Scientist: The target is translation initiation factor 1A from Thermoprotei, a protein that helps start protein synthesis. Our binder is an 86-residue helical miniprotein.

Target sequence: MGKKRKGEEEARELVLPTEEGQVICVVTEMIGANYVKVLCMDGRERKARIPGRMRRRVWINPKDVVLLGIWEFDNSKGDVLYKYSREERKKLIEMGYLDPSLLEFEGVT

Starting binder: QSSRRRKRLLKQQFRQLMQQFRQQYRELQRRKRQGQHDQQQKQALVQLFKQVEQVESQMEQEGVLEDEEFDQADNAAEMVHQMFRQ

Folding the sequences together gives this model.
């Protein structure tokens, strides 16, 4: 049995896109193990890199909601900074930070 | 096979790009210690990182991207992002 990692199932405070270059997005497609396509609250589709520290901690799938850090030198790309839980997702919708229509996409393969 | 050769060339290309990136990053740090603000050096690092990302993506598609290479590229990405934050 490996080491038991202390899990953080819920953030103590809801992470919000309050910093410059942050946006909430929905994962629409897996491009590879380290990349996803996302549709963001600003209406843009982006290719997002899953950083190594994130990849080792969480599994990301289509319809997951994530906080994205947009690349300053390429606005069409970003890094996944955080994956929201179902409870956090619900709060984001209640607070108006996430449009639930982004979760109703079709043609996912 | 030619497939094995292509995979080896991708890994070699990645190593060469990372070597160039680290070399340019050290040069940027050296110039900063001399009080120089060097926009051209920052742009060179961005271009090298874009090439690293492109090769990394190809390595992933070919199944030859290992944790060491991914971690190196991830560290380079952080270095580039920090250049624009402060």
């Amino acid at each position: 049995m490996g080491k038991k990692r202390k899990g953080e199932e819920e953030a103590r405070e809801l992470v919000l896109p309050t910093e410059e270059g942050q946006v909430i997005c929905v994962v629409t497609e897996m491009i590879g193990a380290n990349y996803v396509k996302v549709l963001c609250m600003d209406g843009r589709e982006r290719k997002a890199r899953i950083p190594g520290r994130m990849r080792r901690r969480v599994w990301i799938n289509p319809k997951d909601v994530v906080l994205l850090g947009i690349w300053e030198f390429d606005n069409s790309k970003g890094d996944v900074l955080y994956k929201y839980s179902r409870e956090e997702r619900k709060k984001l919708i209640e607070m108006g930070y996430l449009d639930p229509s982004l979760l109703e996409f079709e043609g996912v393969t | 096979q030619s497939s094995r050769r292509r995979k080896r060339l991708l890994k070699q290309q990645f190593r060469q790009l990372m070597q160039q990136f680290r070399q340019q990053y050290r040069e940027l740090q050296r110039r900063k210690r001399q009080g120089q603000h060097d926009q051209q050096q920052k742009q060179a690092l961005v271009q090298l990182f874009k090439q690293v990302e492109q090769v990394e993506s190809q390595m992933e598609q070919e199944g030859v991207l290992e944790d060491e290479e991914f971690d190196q590229a991830d560290n380079a990405a952080e270095m580039v992002h920090q250049m624009f934050r402060q």

What is the site like?

Colleague: It spans strands carrying Tyr35 and Arg49, a helical stretch with Arg53, Arg55 and Arg56, and loops bearing Ala33, Asn34, Trp71 and Phe73. The binder faces it with helices 2 and 3. All structures and binding changes here are a model's predictions, not observations.

Scientist: Each step modifies the best design so far, the parent. First, binder Asp67 to Ser, in helix 3. The aspartate forms a salt bridge with target Arg55. Is predicted affinity enhanced?

Colleague: No, comparable. Serine makes no steady contact, so that bridge seems dispensable. The parent stays.

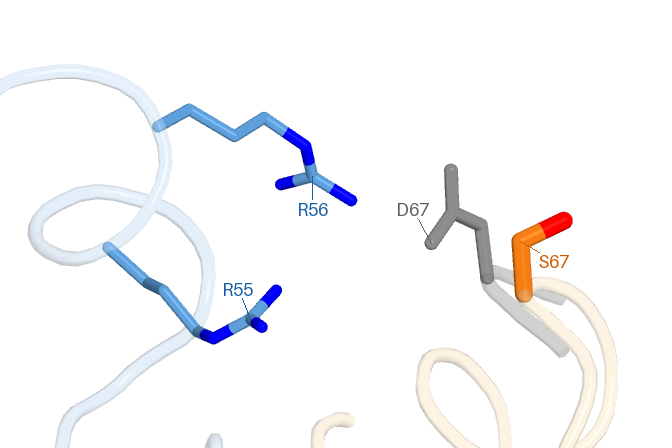
Asp67 to Ser near target Arg55 and Arg56, with the old side chain gray, the new one orange and target residues blue. Each close-up shows one of several predicted models, with close polar atoms joined by dashes; a bond that most other predictions lack is treated as absent in the text.

Scientist: In helix 2, Glu56 hydrogen-bonds to target Tyr35 and pairs with Arg49. Does Glu56 to Gln strengthen or weaken the modelled complex?

Colleague: Neither, so it is not adopted. Glutamine only grazes target Asn34 and Tyr35, but new packing by binder Phe70 and Ala77 may compensate.

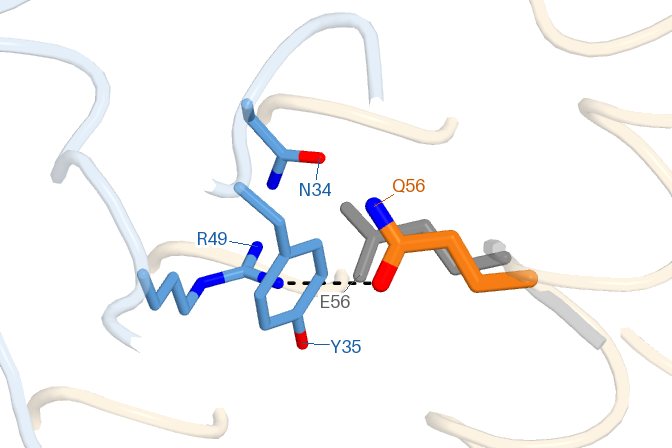
Glu56 to Gln, with target Asn34, Tyr35 and Arg49.

Scientist: Next, Phe49 to Ile with Ala73 to Tyr. The phenylalanine rests on target Trp71 and Phe73; the alanine brushes Arg49. How would you classify predicted binding?

Colleague: Decreased, with no reliable placement of the binder. Lost aromatic packing or crowding by tyrosine could be responsible.

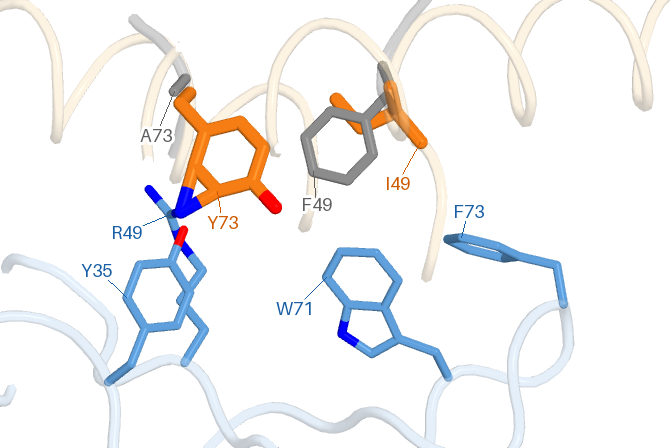
Phe49 to Ile and Ala73 to Tyr, with target Arg49, Trp71 and Phe73.

Scientist: Take Phe70 to Tyr, Asp74 to Arg and Arg85 to Lys. Phe70 lies against target Asn34, Arg49, Gly52 and Arg55, Asp74 against Pro51, and binder Arg85 has no steady partner. Should binding be kept, gained or lost?

Colleague: Likely lost, and the pose is uncertain. An arginine facing the target's arginines is a plausible cause, though it is not tested alone.

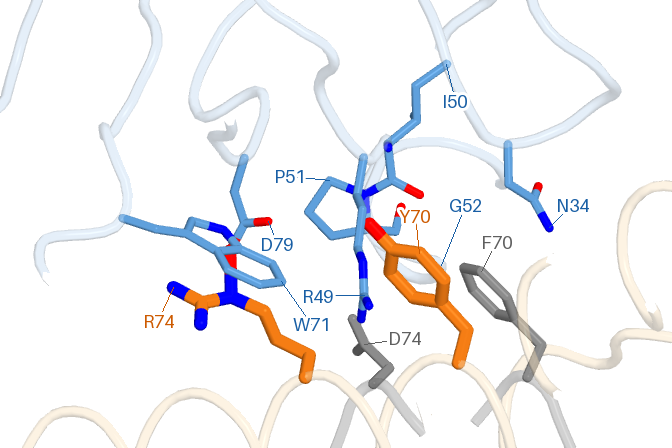
Phe70 to Tyr and Asp74 to Arg, with target Asn34, Arg49, Pro51 and Gly52.

Scientist: From the same parent, Phe70 to Ser and Asp74 to Thr join Ser57 to Tyr, whose serine skims target Lys47. Is predicted affinity enhanced?

Colleague: No, comparable, so the starting design remains the parent. Tyr57 packs on target Ile31, Tyr35 and Lys47, while Thr74 and the Ser70 backbone hydrogen-bond to target Arg49. These may offset the missing phenylalanine.

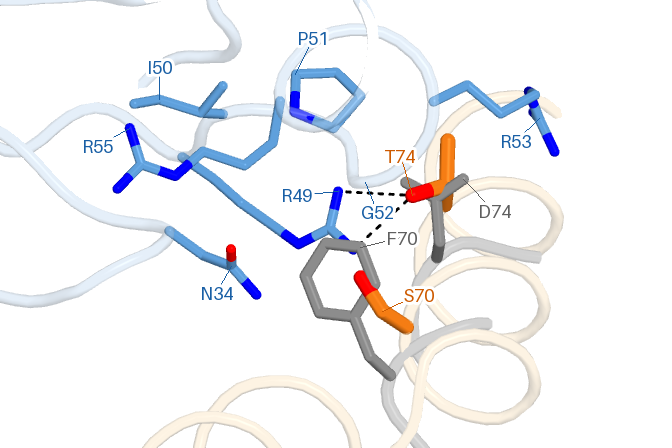
Phe70 to Ser and Asp74 to Thr, with target Arg49, Pro51 and Arg53.

Scientist: Consider Asp67 to Phe and Asp74 to Glu, replacing the partners of target Arg55 and Pro51. Is the modelled complex stronger or weaker?

Colleague: Weaker, with no dependable pose. Since serine is tolerated at 67, the bulky ring or the longer acid at 74 seems likelier to matter than the lost bridge.

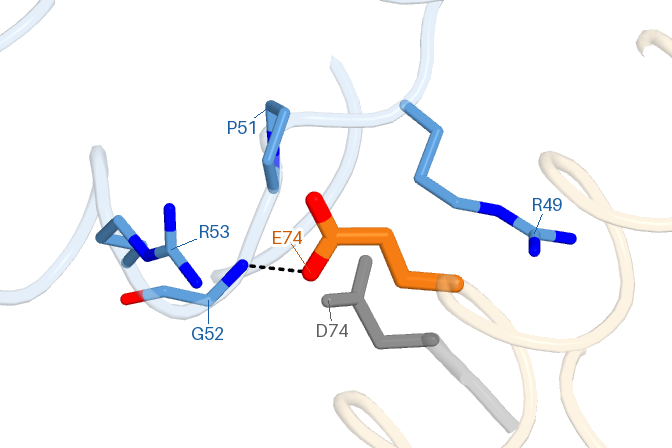
Asp74 to Glu, with target Arg49, Pro51 and Arg53.

Scientist: Phe70 to Glu, alone, replaces the ring lying between target Asn34 and Arg55. How do you classify predicted binding?

Colleague: Increased, making this the parent. Glu70 packs on target Gly52 and bridges to Arg55 and Arg56, and binder Asp67 also engages Arg56. Charge complementarity probably outweighs the polar contacts that helix 2 loses.

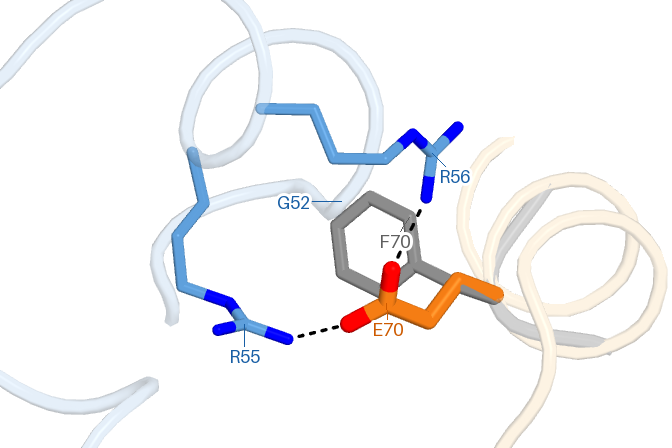
Phe70 to Glu in superimposed binders, with target Gly52, Arg55 and Arg56.

Scientist: Now Phe49 to Ile, Lys50 to Trp and Asp71 to Leu. The old residues touch target Trp71, Phe73, and the Arg53 and Arg56 pair, respectively. Is binding expected to hold, rise or fall?

Colleague: To fall sharply, with no trustworthy pose. Leucine cannot replace Asp71's salt bridges, but the helix 2 substitutions may contribute too.

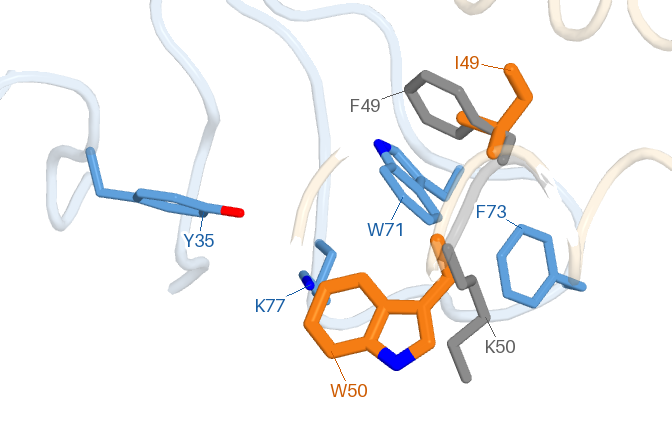
Lys50 to Trp and Phe49 to Ile, overlaid on the parent's pose, with target Trp71 and Phe73.

Scientist: What about Asp67 to Glu, Asp71 to Asn and Asp74 to Asn? Asp67 pairs with target Arg56, and Asp71 with Arg53 and Arg56. Asp74 now bridges to target Arg49 and Arg53 and hydrogen-bonds to the Gly52 and Arg53 backbone. Is predicted affinity enhanced?

Colleague: No, greatly diminished, and the binder's position is unresolved. The amides keep the shape but remove the charge, which this basic patch probably needs.

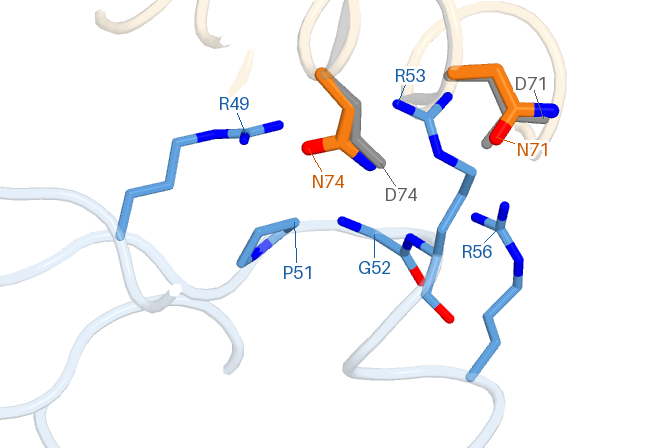
Asp74 to Asn and Asp71 to Asn, overlaid on the parent's pose, with target Arg49, Arg53 and Arg56.

Scientist: Does Asp74 to Thr alone, replacing that same network, strengthen or weaken the modelled complex?

Colleague: It weakens it greatly, leaving no convincing pose. Threonine is tolerated earlier beside Tyr57 and Ser70, when it replaces only packing on target Pro51. This parent apparently depends much more on the aspartate.

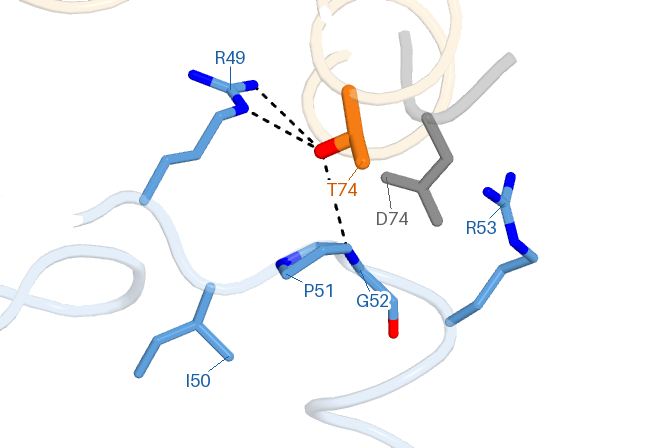
Asp74 to Thr, with target Arg49, Gly52 and Arg53.

Scientist: Next are Gln19 to Arg in helix 1 and Val80 to Thr in helix 3. Neither old residue steadily touches the target in this parent. Which way does predicted binding go?

Colleague: It increases, and both are carried forward. Thr80 packs on target Phe73, while Arg19 finds no partner. Binder Lys50 gains a bridge to the target's Asp74, and Glu56 regains target Tyr35. A subtle reseating may help, but neither substitution can be credited alone.

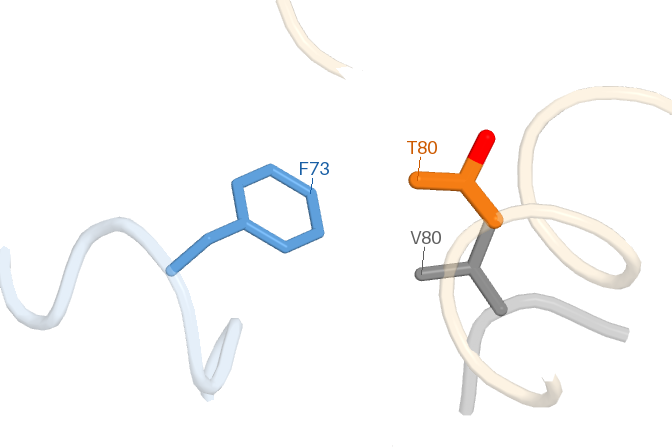
Val80 to Thr, with target Phe73.

Scientist: Glu60, in helix 2, packs on target Ala33 and hydrogen-bonds to its backbone. Is Glu60 to Lys expected to keep, gain or lose binding?

Colleague: To lose a great deal, with no settled pose. Lysine cannot accept a backbone hydrogen bond, and probably brings positive charge near target Arg55.

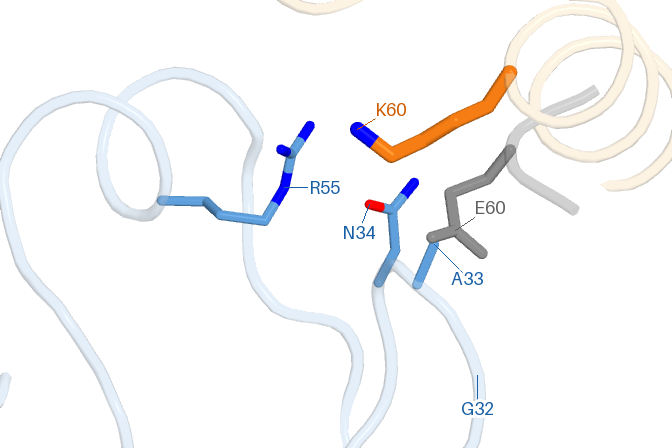
Glu60 to Lys, with target Ala33, Asn34 and Arg55.

Scientist: Asp74 to Tyr replaces the acid between target Arg49 and Arg53. Is predicted affinity enhanced?

Colleague: No, severely diminished, and the docking is uncertain. As with threonine, the charge is gone, and the ring may also crowd the target's backbone.

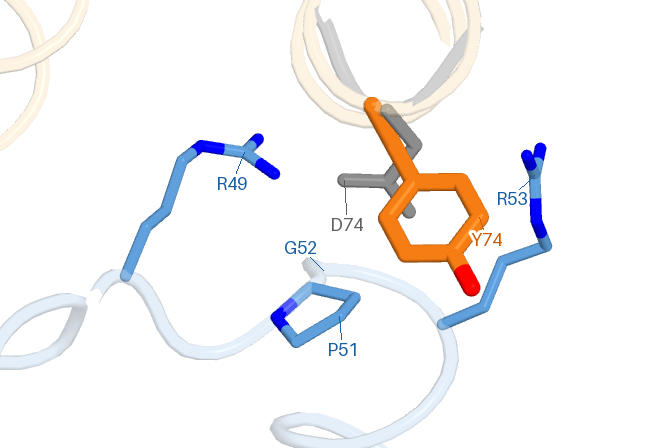
Asp74 to Tyr, overlaid on the parent's pose, with target Arg49, Gly52 and Arg53.

Scientist: Ala77, in helix 3, hardly reaches target Asp79. Does Ala77 to Leu strengthen or weaken the modelled complex?

Colleague: It strengthens it greatly and gives the new parent. Leucine packs on target Trp71, probably filling space that alanine leaves empty. Binder His81 and Arg85 also gain contacts with target Glu72, though the Lys50 bridge goes.

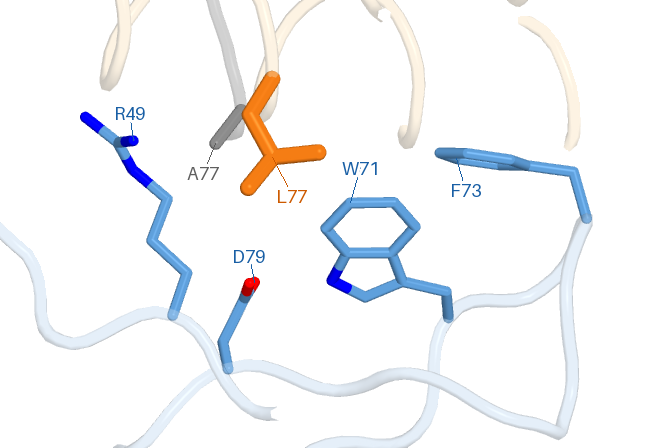
Ala77 to Leu, with target Trp71, Phe73 and Asp79.

Scientist: Glu53, in helix 2, hydrogen-bonds to target Tyr35 and pairs with Lys77. How would you classify predicted binding for Glu53 to Leu?

Colleague: Unchanged, so glutamate stays. Leucine packs on target Arg49 and Trp71, seemingly an even trade for the polar contacts.

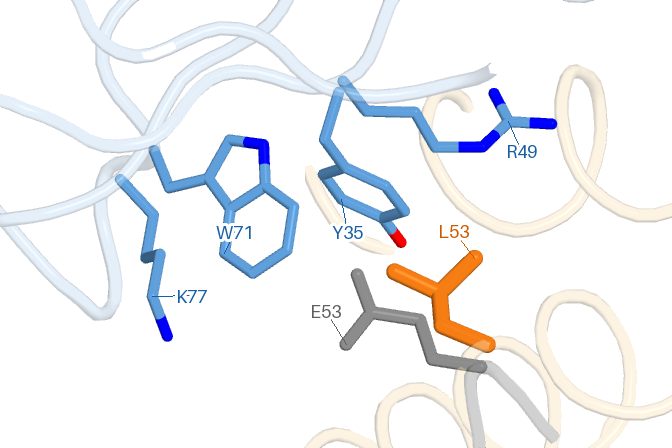
Glu53 to Leu, with target Tyr35, Arg49, Trp71 and Lys77.

Scientist: Take Glu60 to Ile with Phe84 to His, whose old side chains rest on target Ala33 and Phe73 respectively. Should binding be kept, gained or lost?

Colleague: Likely lost, by a wide margin. Yet Ile60 packs on target Ala33, Asn34 and Arg55, and His84 on Glu72 and Phe73, so the contacts do not explain it. Removing the acid at 60 may matter, as with lysine.

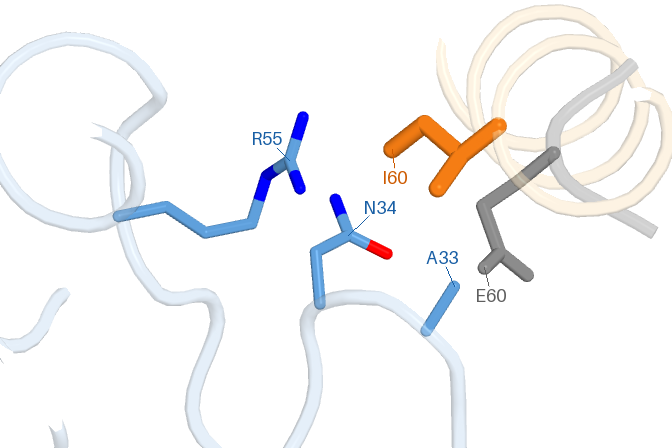
Glu60 to Ile, with target Ala33, Asn34 and Arg55.

Scientist: Now Glu70 to Tyr, Ala73 to Val and Asn75 to Asp. Glu70 hydrogen-bonds to target Asn34 and bridges to Arg55 and Arg56. Ala73 grazes target Arg49, and Asn75 has no steady contact. Is predicted affinity enhanced?

Colleague: Yes, and all three are kept. Tyr70 packs on target Asn34, Arg49, Pro51, Gly52 and Arg55, hydrogen-bonding to Arg49 and the Ile50 backbone. Val73 packs on target Arg49, while Asp75 stays unpaired. The snugger fit may repay the lost bridges, with Asp75 preserving net charge, though their shares cannot be separated.

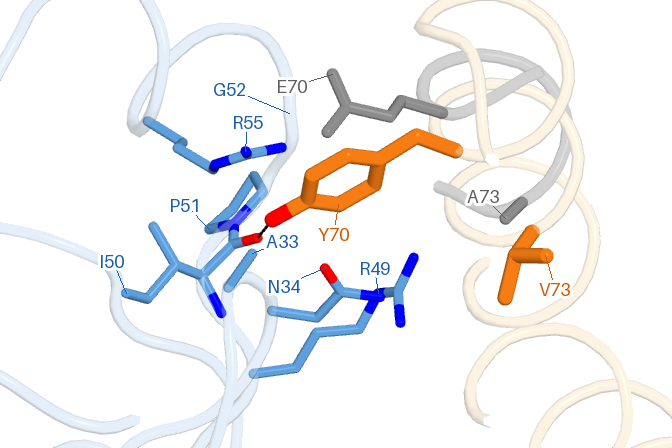
Glu70 to Tyr and Ala73 to Val, with target Asn34, Arg49, Ile50 and Arg55.

Scientist: His81, in helix 3, packs on target Trp71 and Glu72 and hydrogen-bonds to Glu72 and Asp79. Does His81 to Asn strengthen or weaken the modelled complex?

Colleague: Neither, so histidine stays. Asparagine hydrogen-bonds to the backbone of target Glu72 and packs on Glu72 and Phe73, apparently an adequate substitute.

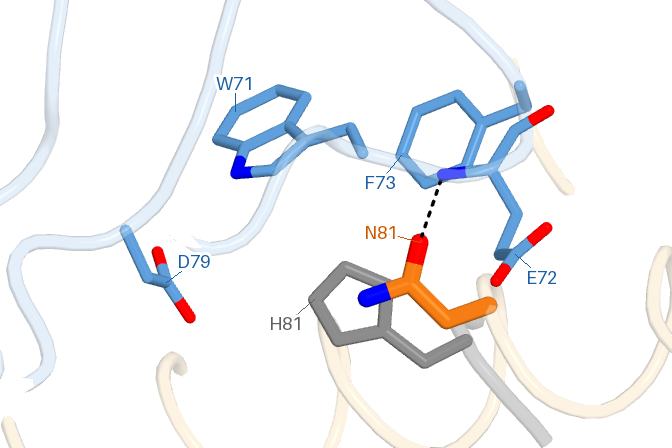
His81 to Asn, with target Trp71, Glu72, Phe73 and Asp79.

Scientist: Which design is best overall?

Colleague: The one carrying Arg19, Tyr70, Val73, Asp75, Leu77 and Thr80. It is predicted to bind far better than the start, with a confidently modelled interface.

Final binder: QSSRRRKRLLKQQFRQLMRQFRQQYRELQRRKRQGQHDQQQKQALVQLFKQVEQVESQMEQEGVLEDEEYDQVDDALEMTHQMFRQ

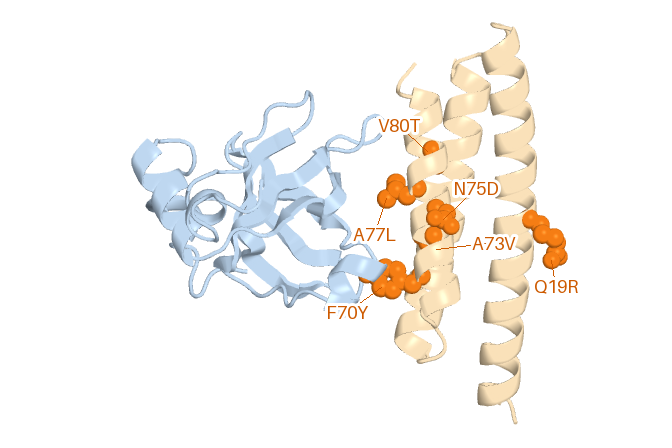
The final complex, with the target pale blue, the binder pale orange and side chains that differ from the start as orange spheres.

Scientist: What does this target want from a binder?

Colleague: The predictions favor acids facing its arginines and hydrophobic packing on its aromatic loop. Binder Asp74 pairs with target Arg49 and the Gly52 backbone, Asp67 and Asp71 meet target Arg56, and Glu60 holds the target's Ala33 backbone. Leucine at binder position 77 gives the largest isolated gain, covering target Trp71 and Phe73 with support from binder Val46, Phe49, Thr80 and Phe84.

Binder position 70 suits either glutamate or, alongside Val73 and Asp75, tyrosine. Positions 53, 56, 67 and 81 each tolerate a substitution without benefit. The predictions argue against positive charge at 60 and against replacing Asp74 once its salt bridges form. More tentatively, since those substitutions come only in combinations, they discourage shrinking Phe49 or neutralizing Asp71.